Target, a Crp-like helix-turn-helix domain protein from Hyphomicrobiales: MHIHERLARWLLMSHDRVDGDEIILTHDFIALMLGVRRPSITTGLHLLEGKKLVRSERGRITIRDRRGLEDFAGEAYGKPEEEYSQLFGPQN

Starting binder, a minibinder of 87 residues: MTLKEVAEIAKEVFSEELEKYNLSIKIDERRKRLSIVDSRGRPYPGNLIGVLAVAVDEGLSEEKVREAARLLYDTAEEMGITFEPPQ

Predicted complex (target, then binder):
Amino acid sequence: MHIHERLARWLLMSHDRVDGDEIILTHDFIALMLGVRRPSITTGLHLLEGKKLVRSERGRITIRDRRGLEDFAGEAYGKPEEEYSQLFGPQN
Amino acid sequence: MTLKEVAEIAKEVFSEELEKYNLSIKIDERRKRLSIVDSRGRPYPGNLIGVLAVAVDEGLSEEKVREAARLLYDTAEEMGITFEPPQ
Repeated sequence: MHIHERLARWLLMSHDRVDGDEIILTHDFIALMLGVRRPSITTGLHLLEGKKLVRSERGRITIRDRRGLEDFAGEAYGKPEEEYSQLFGPQN
Repeated sequence: MTLKEVAEIAKEVFSEELEKYNLSIKIDERRKRLSIVDSRGRPYPGNLIGVLAVAVDEGLSEEKVREAARLLYDTAEEMGITFEPPQ
């Protein structure tokens, strides 16, 4: 699974564990939780923002399109996943 | 790590505020959630610590969970989030 799909899945899991659509966290927090470098998280969040799936602010991430985020996380994982994930594998 | 172990770390990191305002940490094993709750059992402030529960699914070490909890505390402080329950 690509790092950006891992990020999308992590955000979905976090969204399941909080009330509402706003999550208090930073890029450093996510990087720590995923075991990756902060720039990878920053790049991934910018990508997701560009798709209007989330909004990233200082200390806060807002889930804007839960269904779109689910599709993004599963897009590389679902049906094309067998062809695509031969290098990365499913996360769950 | 187990959800209980994550909750214990959160209790340590947030201990000063929990003691000051008579708050506690509620564990919901069924829903895999953590919450700081007031004396009436209501989540407060919001679901600030809920994201820490994801550490169970990610298999994080105690040291990383503690570091994550401290980052969360520092972020809340920077944002001016009060732990004093509403009247």

Every structure and binding effect below was computed from models, not measured, so read each one as a prediction.

### Mutant 1: G50S/V51S/V54L/L71M

G50S/V51S/V54L/L71M was worth a look, because it was predicted to improve binding to the target. All four mutations were carried into the new running best. On the binder's helix 2, V54 had packed on the target's W10, M13 and S14; L54 kept all three and added R17. S51 gave up the target's L25 for W10 while holding F29, and S50 changed little. On helix 3, L71 had packed on F29 alone, whereas M71 also reached D28 and L32. The longer side chains at 54 and 71 probably helped by covering more surface, but the four changes came together.

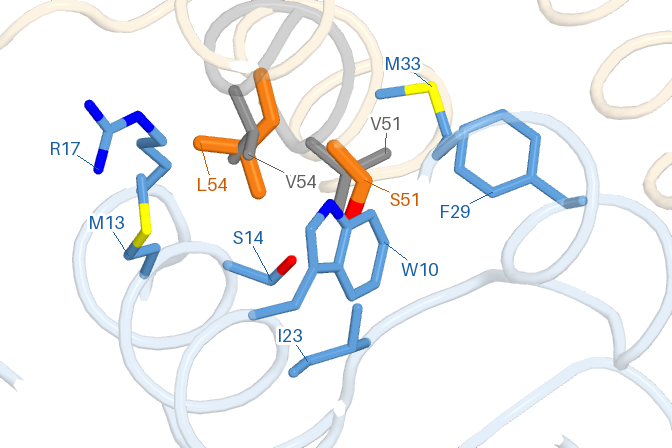
V54L and V51S in close-up, with the old side chains gray, the new ones orange and the target's W10, M13, S14, R17, I23, F29 and M33 blue. These views use one predicted model apiece and draw its polar contacts as dashes; the text follows the consensus of the predictions, so the two can differ.

### Mutant 2: L48I/L54I/E58A/E67Y

Let's talk about L48I/L54I/E58A/E67Y. It was predicted to hurt binding to the target badly, so the running best stayed as it was. I54 kept L54's contacts with the target's W10, M13, S14 and R17. The visible losses lay elsewhere on the binder: E58 had packed on W10, but A58 only brushed M33; Y67 kept just a trace of E67's packing on L32; and I48 held I24 more weakly than L48 had. Alanine was probably too short to replace glutamate against W10.

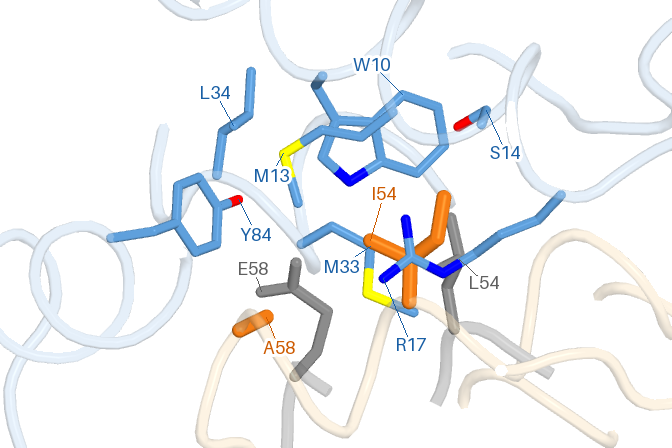
L54I and E58A in close-up, with the target's W10, M13, S14, R17, M33, L34 and Y84.

### Mutant 3: L48G/L54P

The L48G/L54P form of the binder was predicted to grip the target far less tightly, and neither mutation was kept. L54, in the middle of helix 2, had packed on the target's W10, M13, S14 and R17; P54 kept only R17. G48 lost most of L48's contact with I24, and the binder's N47 let go of V18 and the backbone of E22. A new salt bridge from the binder's E58 to the target's R9 did not make up for this. Proline tends to disrupt helices, which may be why so much contact went at once.

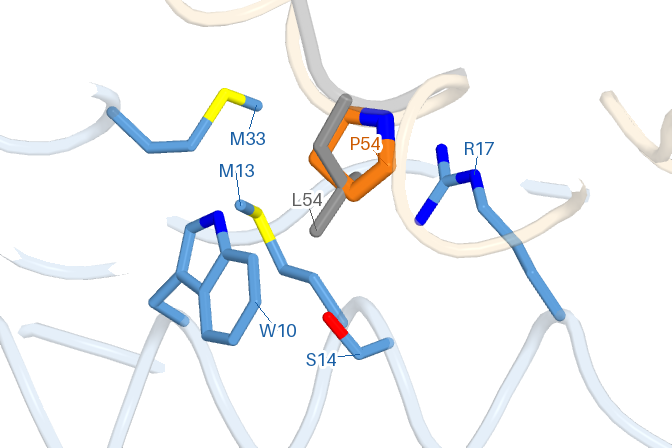
L54P in close-up, with the target's W10, M13, S14, R17 and M33.

### Mutant 4: K32W/D57I/M71N/L72I

K32W/D57I/M71N/L72I was worth a look, because it was predicted to impair binding to the target, though less severely than the previous two mutants. The running best was unchanged. W32 kept the backbone hydrogen bond that K32 had made to the target's R17, and I72 still packed on F29. I57 stayed on M13 and added Y84, but lost D57's salt bridge with R17. N71 gained a hydrogen bond to T26 and kept F29, yet gave up D28 and L32. Isoleucine has no charge to pair with R17, a likely part of the cost.

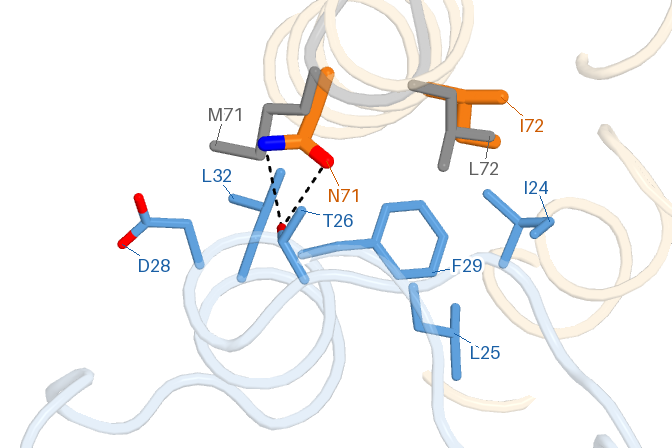
M71N and L72I in close-up, with the target's I24, L25, T26, D28, F29 and L32.

### Mutant 5: N47V/D57W

Let's talk about N47V/D57W. It was predicted to hurt binding to the target by a wide margin, and the running best stood. N47, in a loop of the binder, had packed on the target's V18 while its side chain hydrogen-bonded to the backbones of D19 and E22. V47 kept V18 and added I24, but lost both hydrogen bonds. W57 packed on M13 and Y84 without D57's salt bridge to R17. Both mutations exchanged polar contacts for nonpolar ones, which seems a poor trade here.

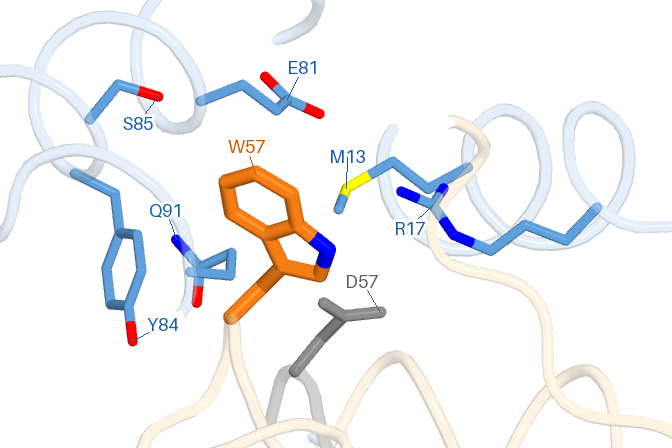
D57W in close-up, with the target's M13, R17, E81, Y84, S85 and Q91.

### Mutant 6: R33N/A53Q/L54I/E58R

The R33N/A53Q/L54I/E58R form of the binder was predicted to grip the target much less tightly, so none of it was carried forward. R33, on strand 2, had hydrogen-bonded to the backbones of the target's D16 and V18, packed on R17 and formed a salt bridge with D19. N33 barely met R17. Q53 gained a hydrogen bond to R17, while I54 kept W10, added M33 and lost M13, S14 and R17. R58 reached the backbones of M33 and L34 but sat near R6, another positive charge. Asparagine is neutral, so it could not replace the salt bridge to D19, probably one source of the loss.

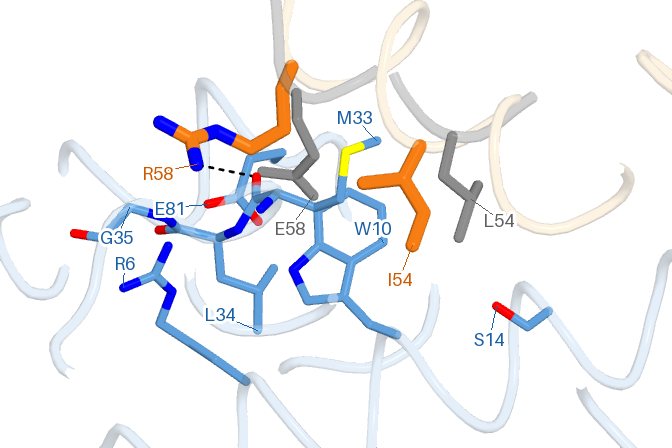
E58R and L54I in close-up, with the target's R6, W10, S14, M33, L34, G35 and E81.

### Mutant 7: G46K/M79T

G46K/M79T was worth a look, because it was predicted to improve binding to the target. Both mutations joined the running best. In a loop of the binder, G46 had hardly met the target's I24; K46 packed on D19 instead. At the end of helix 3, T79 only grazed R58 and G59, where M79 had packed on G59. Elsewhere, the binder's S50 now packed on V18 and A55 on M33, while L48 lost its packing on I24. Lysine's positive charge probably suits the neighborhood of D19, though the pair was not tested separately.

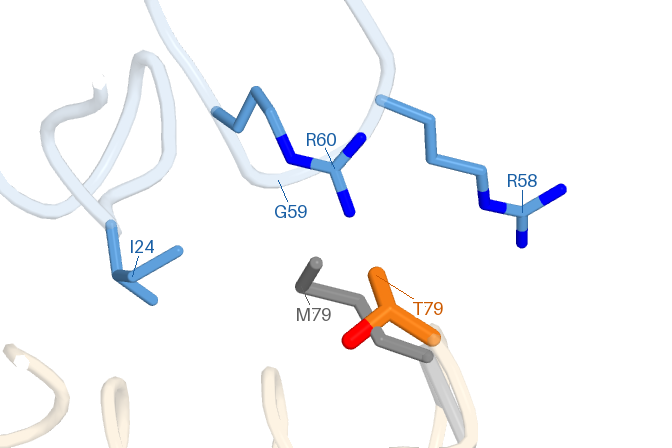
M79T in close-up, with the target's I24, R58, G59 and R60.

### Mutant 8: K46G/S51V/L54V/M71Q

Let's talk about K46G/S51V/L54V/M71Q. It was predicted to hurt binding to the target severely, and the running best did not change. Three of these mutations restored starting residues. G46 had no steady contact with the target, so K46's packing on D19 was gone. V54 kept W10 and M13 but lost S14 and R17. V51 held F29 and added W10. Q71 stayed on D28 and hydrogen-bonded to the backbone of F29, but no longer packed on F29 or L32. Valine is shorter than leucine, which probably explains the reduced coverage at 54.

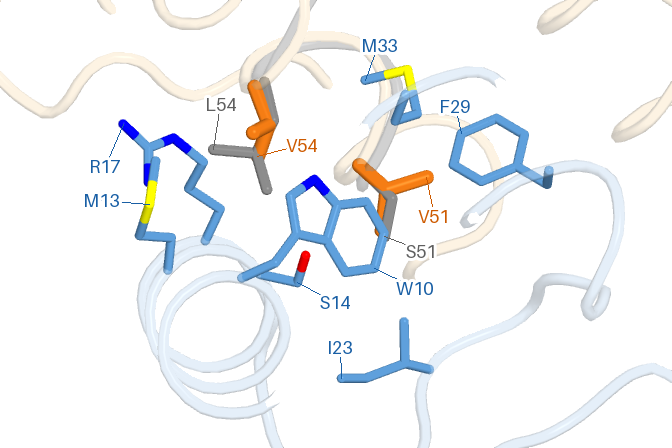
S51V and L54V in close-up, with the target's W10, M13, S14, R17, I23, F29 and M33.

### Mutant 9: S50G/S51V/L54V/A68L

The S50G/S51V/L54V/A68L form of the binder was predicted to grip the target far less tightly, and the running best was retained. L68, on helix 3, in fact made more contact than A68, adding the target's L32 and M33 to F29. V51 packed on F29 just as S51 had. The losses were on helix 2: G50 gave up most of S50's contact with V18, and V54 lost R17. Those losses look small beside the predicted drop, so the contacts do not fully explain it.

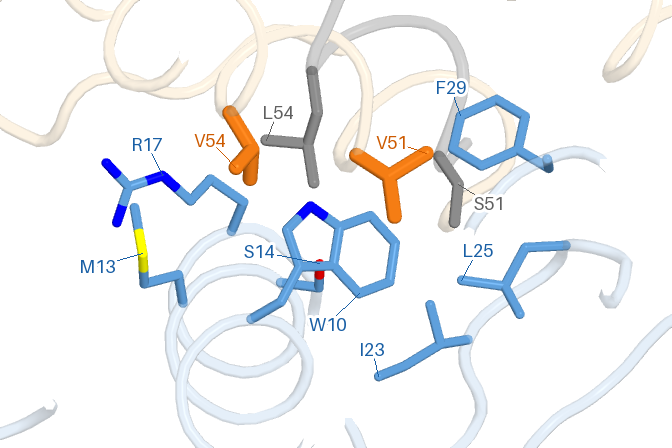
S51V and L54V in close-up, with the target's W10, M13, S14, R17, I23, L25 and F29.

### Mutant 10: K32Q/N47H/S50M/L54W

K32Q/N47H/S50M/L54W was worth a look, because it was predicted to impair binding to the target heavily. The running best stayed in place. W54 kept the target's W10, M13 and R17 but lost S14. M50 moved from V18 to R17, and H47 kept its hydrogen bond to the backbone of D19 but not the one to E22. Q32 gained a backbone hydrogen bond to R17. The binder's R33, itself unmutated, lost its salt bridge with D19 and its hydrogen bond to the backbone of D16. The added bulk at 50 and 54 may have disturbed the fit.

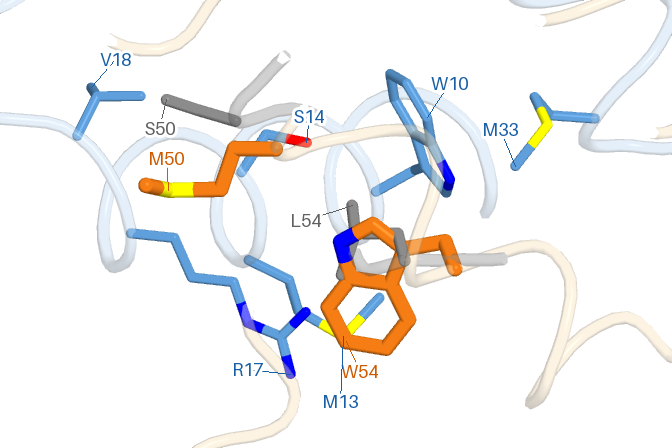
L54W and S50M in close-up, with the target's W10, M13, S14, R17, V18 and M33.

### Mutant 11: K32S/R33Y/L52I/A55K

Let's talk about K32S/R33Y/L52I/A55K. It was predicted to hurt binding to the target greatly, so the running best carried on unaltered. The model settled on no reliable placement for this mutant, which leaves no new contacts to read. What was at stake is clearer: R33 had gripped the target's D16, R17 and D19, and A55 had packed on M33, while K32 and L52 made only light contact. Tyrosine cannot form arginine's salt bridge with D19, a plausible but unproven contribution.

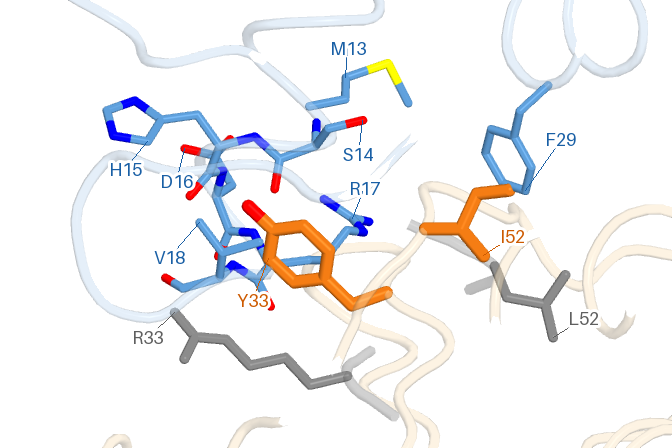
R33Y and L52I in close-up, with the mutant laid onto the earlier design's pose and the target's M13, S14, H15, D16, R17, V18 and F29 drawn.

### Mutant 12: I9V/K11E/S50G/S51V

The I9V/K11E/S50G/S51V form of the binder was predicted to grip the target less tightly, a plain loss rather than a large one. The running best was kept. Positions 9 and 11, on helix 1, had no steady contact with the target before or after. G50 lost most of S50's packing on V18, while V51 still packed on F29. The binder's N47 also lost its hydrogen bond to the backbone of E22, and A55 lost M33. The two helix 2 mutations are therefore the likelier cause, but nothing here separates them.

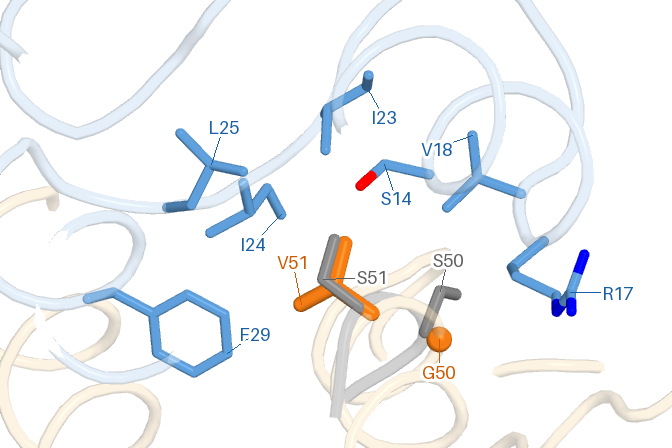
S51V and S50G in close-up, with the target's S14, R17, V18, I23, I24, L25 and F29.

### Mutant 13: R33D/S50E/A55V/T75Y

R33D/S50E/A55V/T75Y was worth a look, because it was predicted to impair binding to the target drastically. No mutation was adopted into the running best. Y75, on helix 3, kept the target's T26 and G59, and added I24 and a hydrogen bond to the backbone of G59. V55 still packed on M33, and E50 exchanged V18 for R17. D33, however, barely met R17 and lost R33's bonds to D16 and D19. Putting a negative charge where a positive one had paired with D19 was probably harmful.

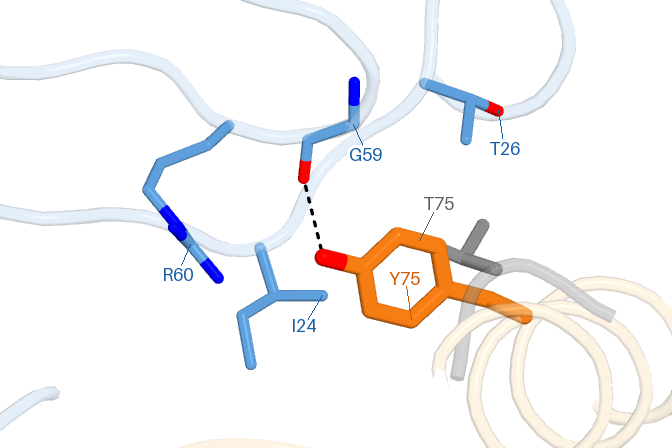
T75Y in close-up, with the target's I24, T26, G59 and R60.

### Mutant 14: R33W/A55F/E58S/E67A

Let's talk about R33W/A55F/E58S/E67A. It was predicted to hurt binding to the target by a large amount, leaving the running best as before. F55 kept the target's M33 and added F29, and the binder's K46 gained a salt bridge with D19. Against that, W33 hardly met R17, S58 lost W10, and A67 kept little of L32. The binder's D57 also lost M13 and its salt bridge with R17. Tryptophan is large but uncharged, so it probably could not stand in for R33.

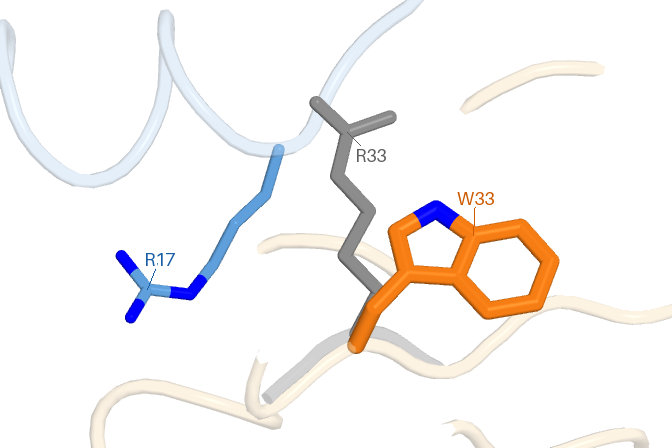
R33W in close-up, with the old binder laid onto the new pose and the target's R17 drawn.

### Mutant 15: L48E/L54F/E58D/M71E

The L48E/L54F/E58D/M71E form of the binder was predicted to grip the target far less tightly, and the running best held. F54 kept all four of L54's contacts: the target's W10, M13, S14 and R17. D58 exchanged W10 for a salt bridge with R9, and E48 lost a contact with I24 that was already faint. E71 kept F29 but lost L32 and sat close to D28. The binder's N47 lost its hydrogen bonds to the backbones of D19 and E22. Like charges at E71 and D28 probably repelled each other.

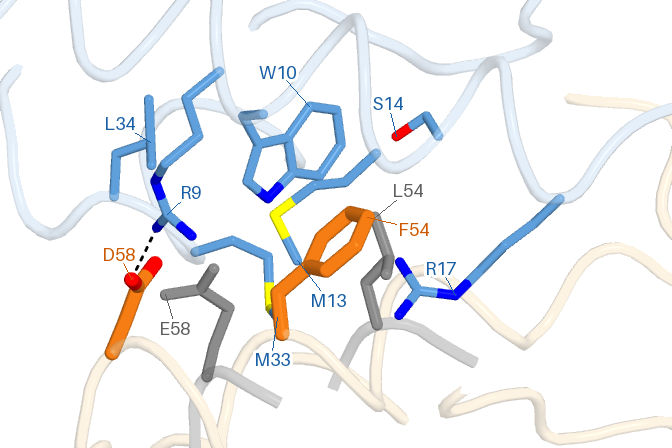
L54F and E58D in close-up, with the target's R9, W10, M13, S14, R17, M33 and L34.

### Mutant 16: K32I/L54M/K64A/L72K

K32I/L54M/K64A/L72K was worth a look, because it was predicted to impair binding to the target, by a plain margin. The running best remained the same. M54 matched L54's four contacts, I32 packed on the target's R17 and made a backbone hydrogen bond to it, and K72 kept F29 while bonding to the backbone of I24. But A64 lost most of K64's packing on L32, probably because alanine is short. The binder's S50, A55 and T75 also lost packing on V18, M33 and G59. The contacts do not show which change mattered most.

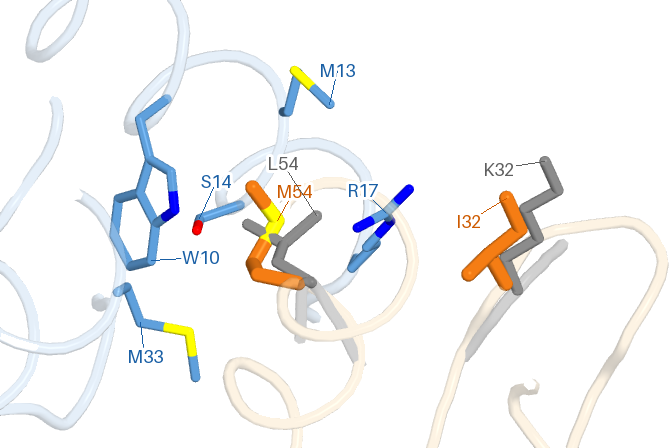
L54M and K32I in close-up, with the target's W10, M13, S14, R17 and M33.

### The final design

The best design overall was Mutant 7, which carries G46K/G50S/V51S/V54L/L71M/M79T relative to the start and was predicted to bind far better than it: MTLKEVAEIAKEVFSEELEKYNLSIKIDERRKRLSIVDSRGRPYPKNLISSLALAVDEGLSEEKVREAARMLYDTAEETGITFEPPQ

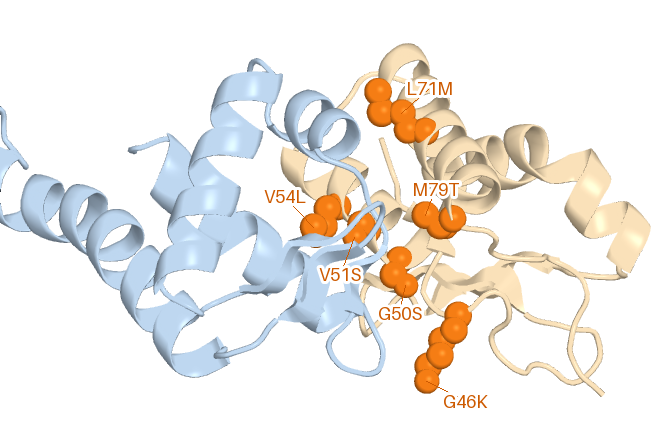
The whole final complex, with the target pale blue, the binder pale orange and the side chains that differ from the start shown as orange spheres.

### What this target wants from a binder

The predictions favor a binder that pairs charges around the target's D16 to D19 and lays nonpolar side chains along W10, M13, F29 and L32. Most mutations were tested in groups, so these lessons are tendencies, not proofs.

At 33, keep arginine: every mutant that replaced it, with N, Y, D or W, was predicted to be far worse. Lysine at 46 suits nearby D19. At 47, asparagine's hydrogen bonds to the target's backbone seem worth keeping, and at 57 an aspartate can pair with R17.

At 54, leucine is the favored fit. I, P, V, W, F and M all appeared in losing mutants, even when the contacts looked intact, so contact alone is a poor guide there. Serines at 50 and 51 came in with a gain, and mutants that reversed them lost. At 71, methionine covers D28, F29 and L32; N, Q and E each covered less. Glutamate at 58 packs on W10, and none of its replacements appeared in a winning mutant.

Avoid negative charge near D19 or D28, proline within helix 2, and the exchange of a salt bridge for bulk.